User: The target is a DOMON-like domain-containing protein from a Rhodocyclaceae bacterium.

Target sequence: MTPDAPLLLVAHPGNPPIAVERITVAVSAPGGAVRLHYRIRCGDDALHVPGRAAAGFADGLWRHTCFEAFFAPVGASAYREFNFSADGRWAGYCFANWRQRSGDLRGFPAPRLSVGWLDRALEVDVVLPAALLGDAERFDVGLSAVVEGRDRALGYWALSHAPGPPDFHRRAGFCYRLGRDPGGEAR

Starting binder: NFDELYAYPVELKDGRKGLPIFFNNDIDGLVRILKRYSKKDREEIVEELSKRVPKKVIEKLRKKLGI

Co-folded model of the target and the binder:
């Protein structure tokens, strides 16, 4: 299957004024792995930039700029949440139902992450190894980002929002359908 | 001060500025990011990265980018 066009994230109506022009996410599933490519177009000095690179699993990444993806096997109430920070850290969590955490993915093979910022675009490229997604072949996928402005205010961006506070875990927001072959050869 | 291990200021000849960062030694992810720029821009970015990034990573990066 050829890659789909990038998906547009929508700013939450309650966001503070942060000079973000556009956030997109491209999704593909080569050989059972899943690739995510987030791109933020923004004004000069709009975003707080990490001072240092970091690595490894960490909690609480959403307190700063954070790229997120949710994978629910089609027909299941259970889902997994992945967070990727702009400084190279990640987290993965398992949920039995809306915000009912049942475990985490610490100790699983880590995603591969690359981050670059040039020409008023922050880009994050992620490869999730197949093991992080379990055995399902089809997912309802939620995509979102937390954006930390230079003044440390947080903006929330997602495929869709309901009225009220941001809720990236809202199941109706998992509105992109993805298919993959978890037993397929990686490319 | 941008003297971080994996964070480098980059300025292109046309004045555009950035801070390319890569993590987890994921050269293919960095290749995908850099291929969005012209070949001329990729050459300039990689030359600036070569000042701080290990030589064998740069050699592999150039090969994958065709520069």
């Amino acid at each position: 299957m050829t890659p789909d066009a990038p998906l547009l994230l929508v700013a939450h109506p309650g966001n503070p004024p942060i000079a973000v022009e556009r956030i997109t996410v491209a999704v593909s599933a080569p050989g059972g792995a899943v690739r995510l490519h987030y791109r933020i177009r923004c004004g000069d000095d709009a975003l707080h930039v990490p001072g240092r690179a970091a690595a490894g699993f960490a909690d609480g990444l959403w307190r700063h700029t954070c790229f997120e993806a949710f994978f629910a096997p089609v027909g299941a109430s259970a889902y997994r949440e992945f967070n990727f920070s702009a400084d190279g850290r990640w987290a993965g969590y398992c949920f039995a139902n809306w915000r009912q955490r049942s475990g985490d993915l610490r100790g699983f093979p880590a995603p591969r992450l690359s981050v670059g910022w040039l020409d008023r675009a922050l880009e994050v490229d992620v490869v999730l190894p197949a093991a992080l997604l379990g055995d399902a072949e089809r997912f309802d996928v939620g995509l979102s980002a937390v954006v930390e402005g230079r003044d440390r205010a947080l903006g929330y961006w997602a495929l869709s929002h309901a009225p009220g506070p941001p809720d990236f875990h809202r199941r109706a927001g998992f509105c992109y359908r993805l298919g993959r072959d978890p037993g397929g050869e990686a490319r | 001060n941008f003297d971080e291990l994996y964070a480098y200021p980059v300025e292109l000849k046309d004045g555009r500025k950035g801070l390319p960062i890569f993590f987890n030694n994921d050269i293919d992810g960095l290749v995908r990011i850099l291929k969005r720029y012209s070949k001329k821009d990729r050459e300039e970015i990689v030359e600036e990265l070569s000042k701080r990034v290990p030589k064998k990573v740069i050699e592999k990066l150039r090969k994958k980018l065709g520069i």

All structures and binding effects here are computed and would need testing in the laboratory.

The first trial is Leu61Ile, in the binder's third helix, where leucine has no steady target contact. What happens?

Model: Predicted binding is improved, and this becomes the baseline. Isoleucine also makes no steady contact, so the effect is probably indirect. Elsewhere, binder Arg36 gains packing against target Glu123, while backbone hydrogen bonds to target Trp117 and Ser114 drop out.

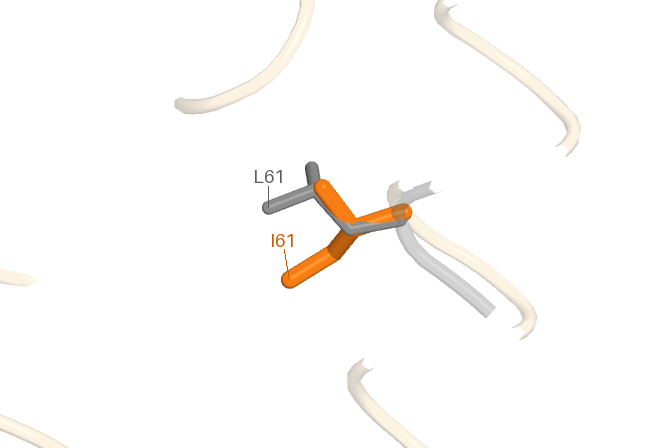
Leu61Ile has no target residue near enough to draw; close-ups show old side chains gray, new ones orange and target residues blue. These views use one predicted model apiece and draw its polar contacts as dashes; the description keeps to bonds found in a majority of the models.

User: What about Leu5Ile, Lys17Arg, Leu30Phe and Arg36Lys? On the target, Leu5 rests against Ala55, Lys17 grazes Trp117 and Leu118, Leu30's backbone hydrogen-bonds to Ser114, and Arg36 forms a salt bridge with Glu123.

Model: The predicted effect is negative, so the baseline stays. No reliable pose emerges, and no single substitution can be blamed.

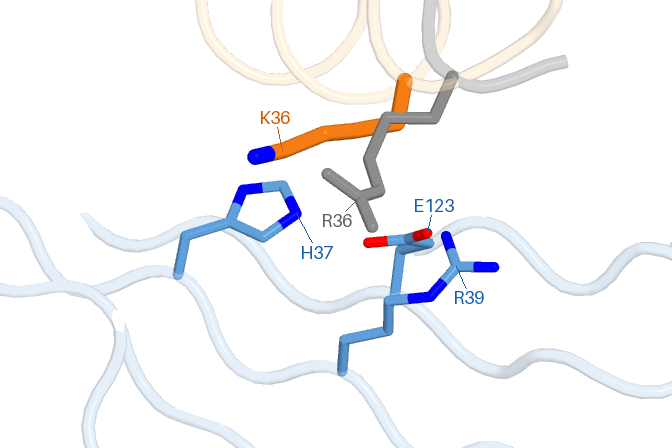
Arg36Lys beside target His37, Arg39 and Glu123.

User: Next come Leu5Asp, Phe22Lys, Phe23Lys and Arg36His. Besides the Leu5 and Arg36 contacts, Phe22 brushes target Leu113 and Ser114, and Phe23 lies against target Arg112.

Model: This variant scores far below the baseline and cannot be placed confidently. Charging three hydrophobic positions may disrupt packing at the interface or within the binder.

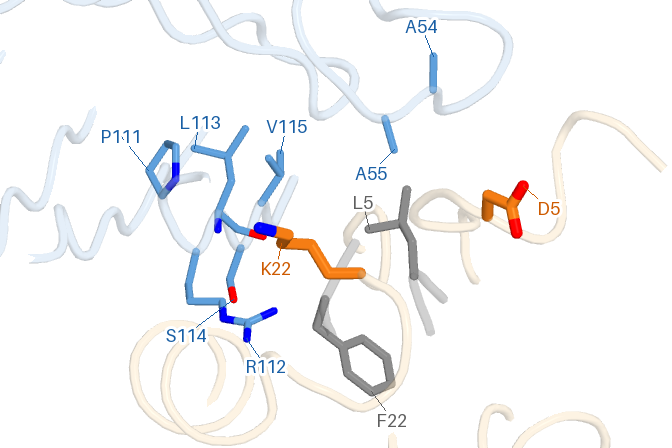
Phe22Lys and Leu5Asp, overlaid on the baseline pose, near target Ala55, Arg112, Leu113 and Ser114.

User: And Leu19Asn alone? This second-strand leucine lightly touches target Pro50, Arg52, Ala53, Val115 and Trp117.

Model: Predicted binding is reduced, even though Asn19 makes a backbone hydrogen bond with target Trp117. That bond needs no particular side chain, and a polar amide probably suits this largely nonpolar patch less well.

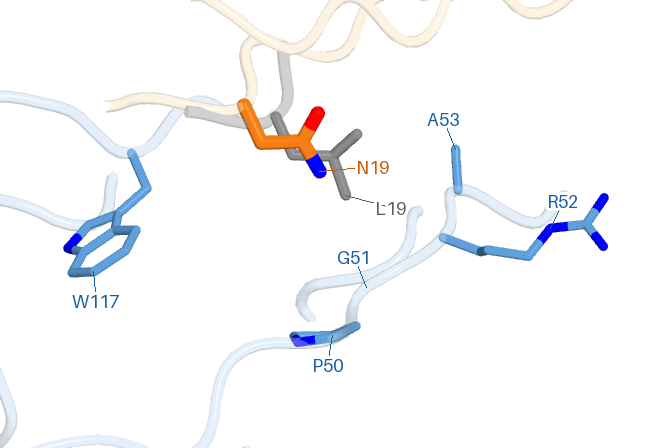
Leu19Asn among target Pro50, Arg52, Ala53 and Trp117.

User: How do Ile21Gln, Arg36Tyr, Tyr37Trp and Asp41Ile fare? Ile21 sits against target Ala53, Asp87 and Val115, pairing backbones with Val115. Arg36 bridges to target Glu123, while Tyr37 and Asp41 contact target Leu118.

Model: They are expected to hurt greatly, and the pose is uncertain. A polar glutamine in Ile21's snug site is one plausible cause among several.

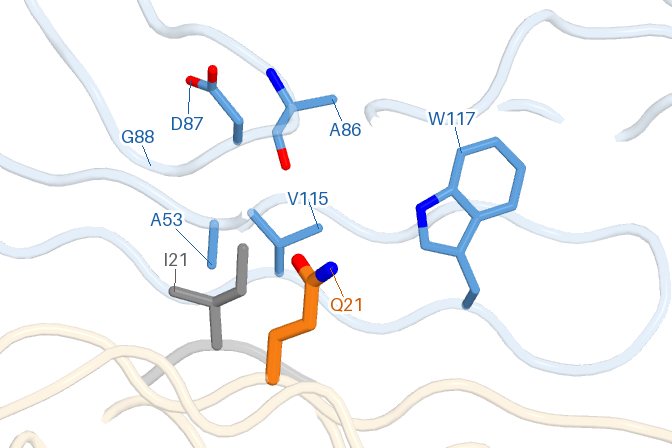
Ile21Gln near target Ala53, Asp87 and Val115.

User: What of Arg32Asn, in the first helix? Arg32 forms a salt bridge with target Asp125 and lies against the like-charged target Arg35.

Model: It is predicted to bind more weakly, with no dependable pose. This baseline may rely on the salt bridge, which a short, neutral asparagine cannot make.

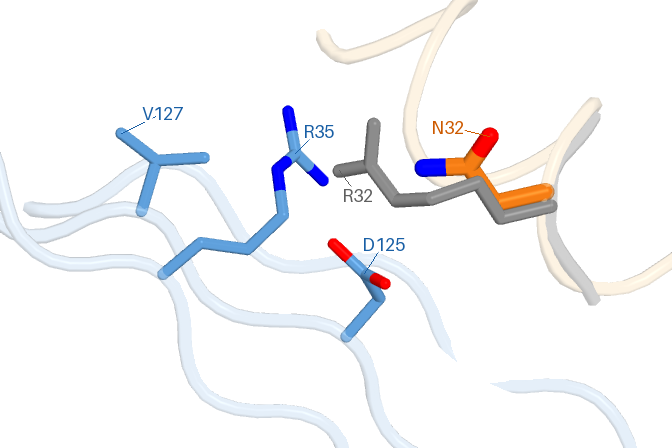
Arg32Asn with target Arg35, Asp125 and Val127.

User: Consider Ile21Val, Gly29Glu, Arg32Leu and Arg36Gln. Ile21 nestles against target Val115, Gly29 skims target Ser114 and Asp125, and the arginines pair with target Asp125 and Glu123.

Model: Predicted binding is sharply reduced, and the placement is unreliable. Removing both salt bridges while adding a negative charge near target Asp125 could explain it.

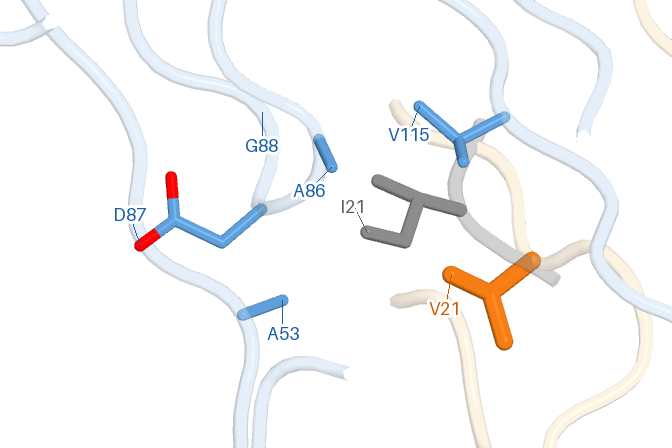
Ile21Val, overlaid on the baseline pose, near target Ala53, Asp87 and Val115.

User: What do Pro20Tyr and Arg42Lys do? Pro20, in the second strand, only grazes target Val115, and Arg42, in the second helix, has no steady contact.

Model: The pair is predicted to bind much more tightly and becomes the baseline. Tyr20 lies against target Gly116, while Lys42 stays off the interface. Binder Leu19 regains its backbone bond with target Trp117, binder Leu5 reaches target Gly88, and binder Asn25 hydrogen-bonds to target Arg112, though Arg36 loses its packing on Glu123.

Proline fits strands poorly, and an aromatic ring can cover the space over a glycine. That makes Tyr20 the likelier contributor, but it is not tested alone.

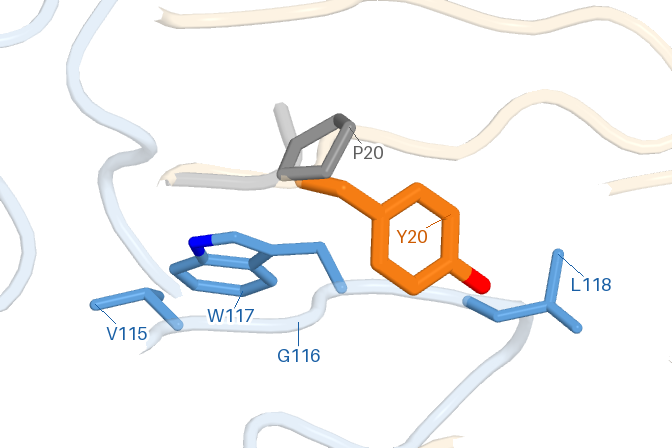
Pro20Tyr over target Val115, Gly116, Trp117 and Leu118.

User: Now Tyr6Thr, Leu19Ile, Leu30Glu and Ile33Lys? On the target, Tyr6 brushes Ala53, the Leu19 and Leu30 backbones bond to Trp117 and Ser114, and Ile33 covers Ser114, Val115, Gly116, Glu123 and Asp125.

Model: The predicted effect is strongly negative, with no trustworthy pose. Burying charges at positions 30 and 33 may be costly, despite the acidic target residues near 33.

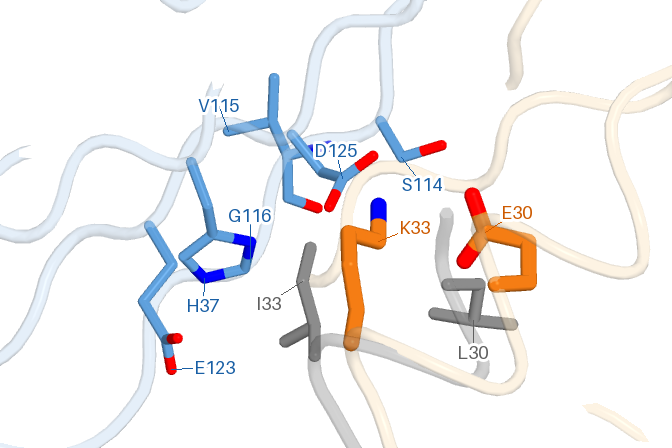
Ile33Lys and Leu30Glu, overlaid on the baseline pose, near target Ser114, Val115, Glu123 and Asp125.

User: How about Tyr6Arg, Phe23Arg, Glu43Lys and Ile45Val? Tyr6 grazes target Ala53, Phe23 lies against target Arg112, Glu43 has no steady contact, and Ile45 skims target Leu118.

Model: These are expected to help, and all four join the baseline. Arg6 and Val45 keep the light contacts, Lys43 makes no steady one, and Arg23 just brushes target Ala55, Arg112 and Leu113. The contacts do not explain the gain.

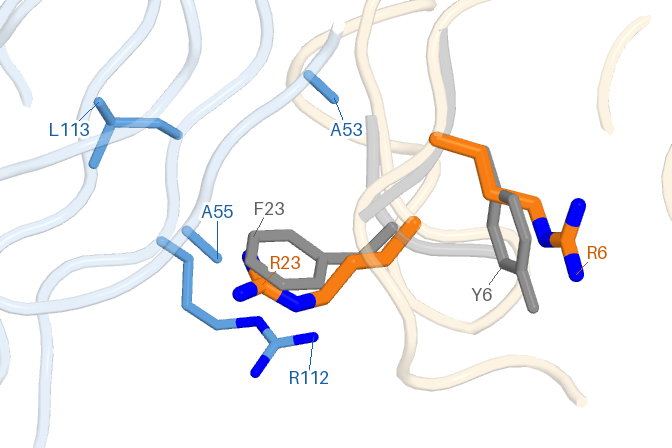
Phe23Arg and Tyr6Arg near target Ala53, Ala55, Arg112 and Leu113.

User: And Arg36Asn? In this baseline, Arg36 sits near the like-charged target Arg39, without its earlier salt bridge.

Model: Predicted binding is essentially unchanged, so Arg36 stays. Asn36 only grazes target Arg39, suggesting that this position now contributes little.

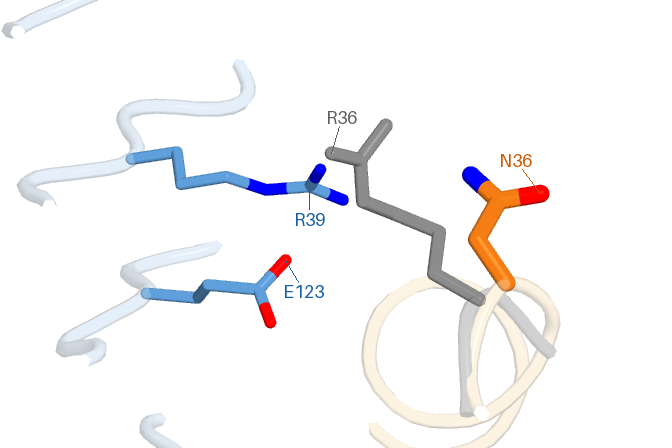
Arg36Asn beside target Arg39 and Glu123.

User: What follows from Ala7Asn and Gly18Ile? Ala7, in the first strand, rests on target Arg52 and Ala53, while Gly18 brushes target Trp117 and Leu118.

Model: The variant scores well below the baseline and lacks a reliable pose. Both side chains grow, so crowding at either site is plausible.

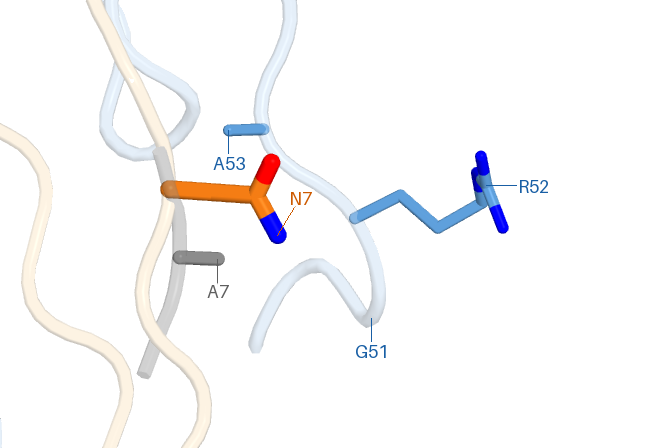
Ala7Asn against target Gly51, Arg52 and Ala53.

User: Take Tyr20Phe, Arg23Gly, Asp26Gln and Arg32Tyr. Tyr20 covers target Gly116, Arg23 makes only glancing contacts, and Asp26 and Arg32 form salt bridges with target Arg112 and Asp125, respectively.

Model: Predicted binding is reduced. Phe20 still covers Gly116, Gly23 loses contact, Gln26 rests against Arg112, and Tyr32 lies on target Arg35 and His37. Both salt bridges disappear, which may account for the decline, as may a more flexible loop at Gly23.

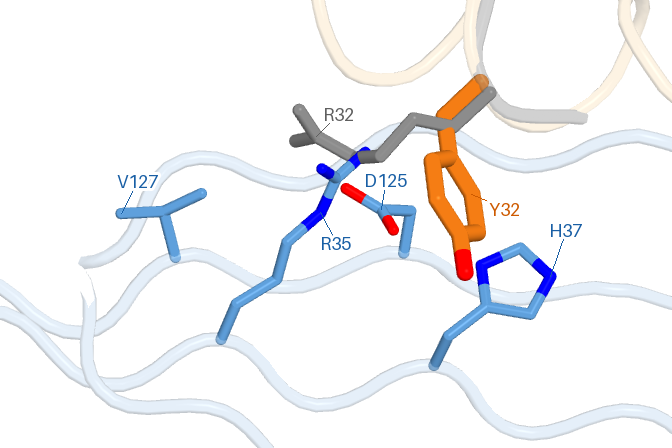
Arg32Tyr with target Arg35, His37 and Asp125.

User: What about Tyr20Phe with Ile21Val? Tyr20 lies on target Gly116, and Ile21 on target Ala53, Asp87 and Val115.

Model: The predicted effect is about neutral, and the baseline holds. Phe20 keeps its contact, so the hydroxyl seems dispensable. The shorter Val21 no longer reaches Asp87 but keeps the other packing and the backbone pairing with Val115.

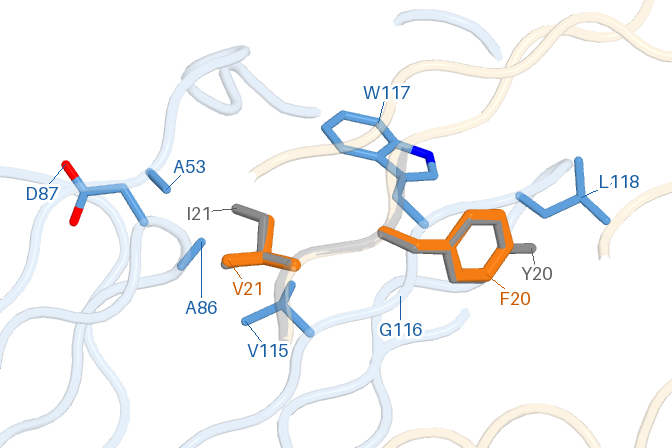
Ile21Val and Tyr20Phe near target Ala53, Asp87, Val115 and Gly116.

User: And Tyr20Phe with Arg32Asn, changing the ring over target Gly116 and the arginine paired with target Asp125?

Model: This scores about level with the baseline and is not kept. Phe20 stays on Gly116 and Asn32 hydrogen-bonds to Asp125, though binder Ile33 loses contact with that aspartate. Arg32Asn was unfavorable earlier, so perhaps the interface now depends less on that salt bridge.

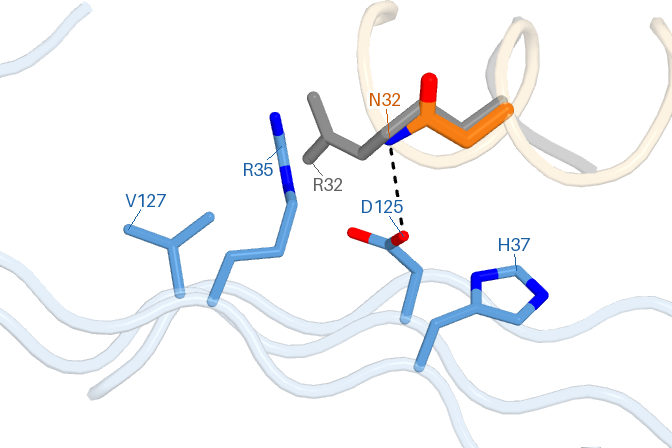
Arg32Asn near target Arg35, His37 and Asp125.

User: What does Leu30Lys do? This first-helix leucine now only brushes target Ser114.

Model: It is predicted to bind far more weakly and is dropped. Lys30 has no steady target contact, and binder Leu19 loses its packing on target Gly51. So large an effect from so light a contact suggests that Leu30 supports the binder's own hydrophobic core.

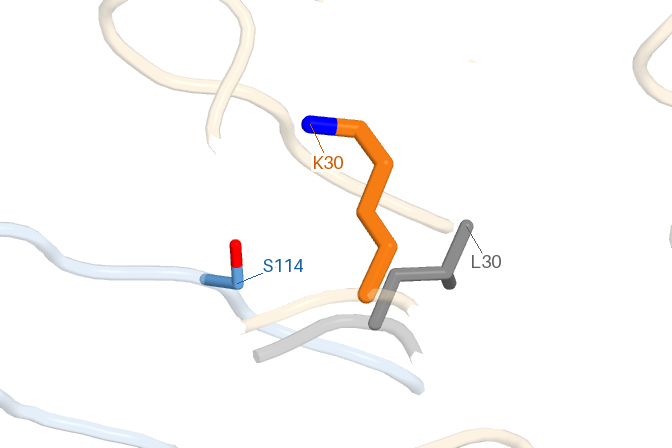
Leu30Lys near target Ser114.

User: Which design is best overall, and what does this target want?

Model: The best carries Tyr6Arg, Pro20Tyr, Phe23Arg, Arg42Lys, Glu43Lys, Ile45Val and Leu61Ile. It is predicted to bind far more tightly than the start, with a confidently modelled interface.

Final binder: NFDELRAYPVELKDGRKGLYIFRNNDIDGLVRILKRYSKKDKKEVVEELSKRVPKKVIEKIRKKLGI

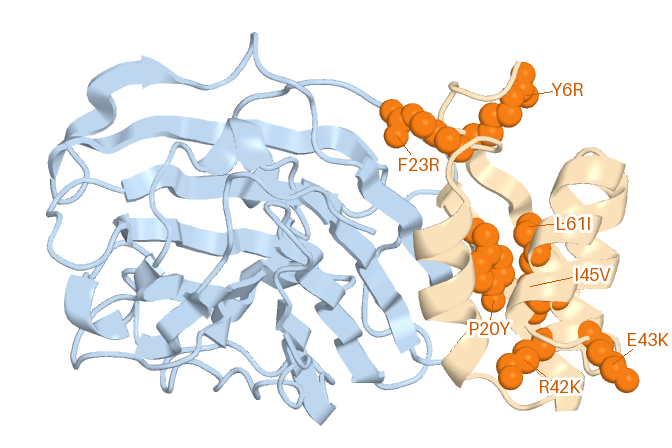
The final complex, with the target pale blue, the binder pale orange and side chains that differ from the start as orange spheres.

The predictions favor a binder strand that pairs with target Val115 and Trp117, with leucine at 19, an aromatic ring at 20 over target Gly116, and isoleucine or valine at 21. Around it, binder Leu5 and Ala7 meet the target loop around Ala53, Ile33 covers the target's sheet, and Leu12 and Tyr37 contact target Leu118. Binder Asp26 and Arg32 complement target Arg112 and Asp125, although the improved design tolerates asparagine at 32 or 36.

The predictions most clearly disfavor asparagine at 19 and lysine at 30. On evidence from combined substitutions only, they also argue against proline at 20, added bulk at 7 and 18, polar or charged side chains at 21 and 33, and losing both salt bridges together.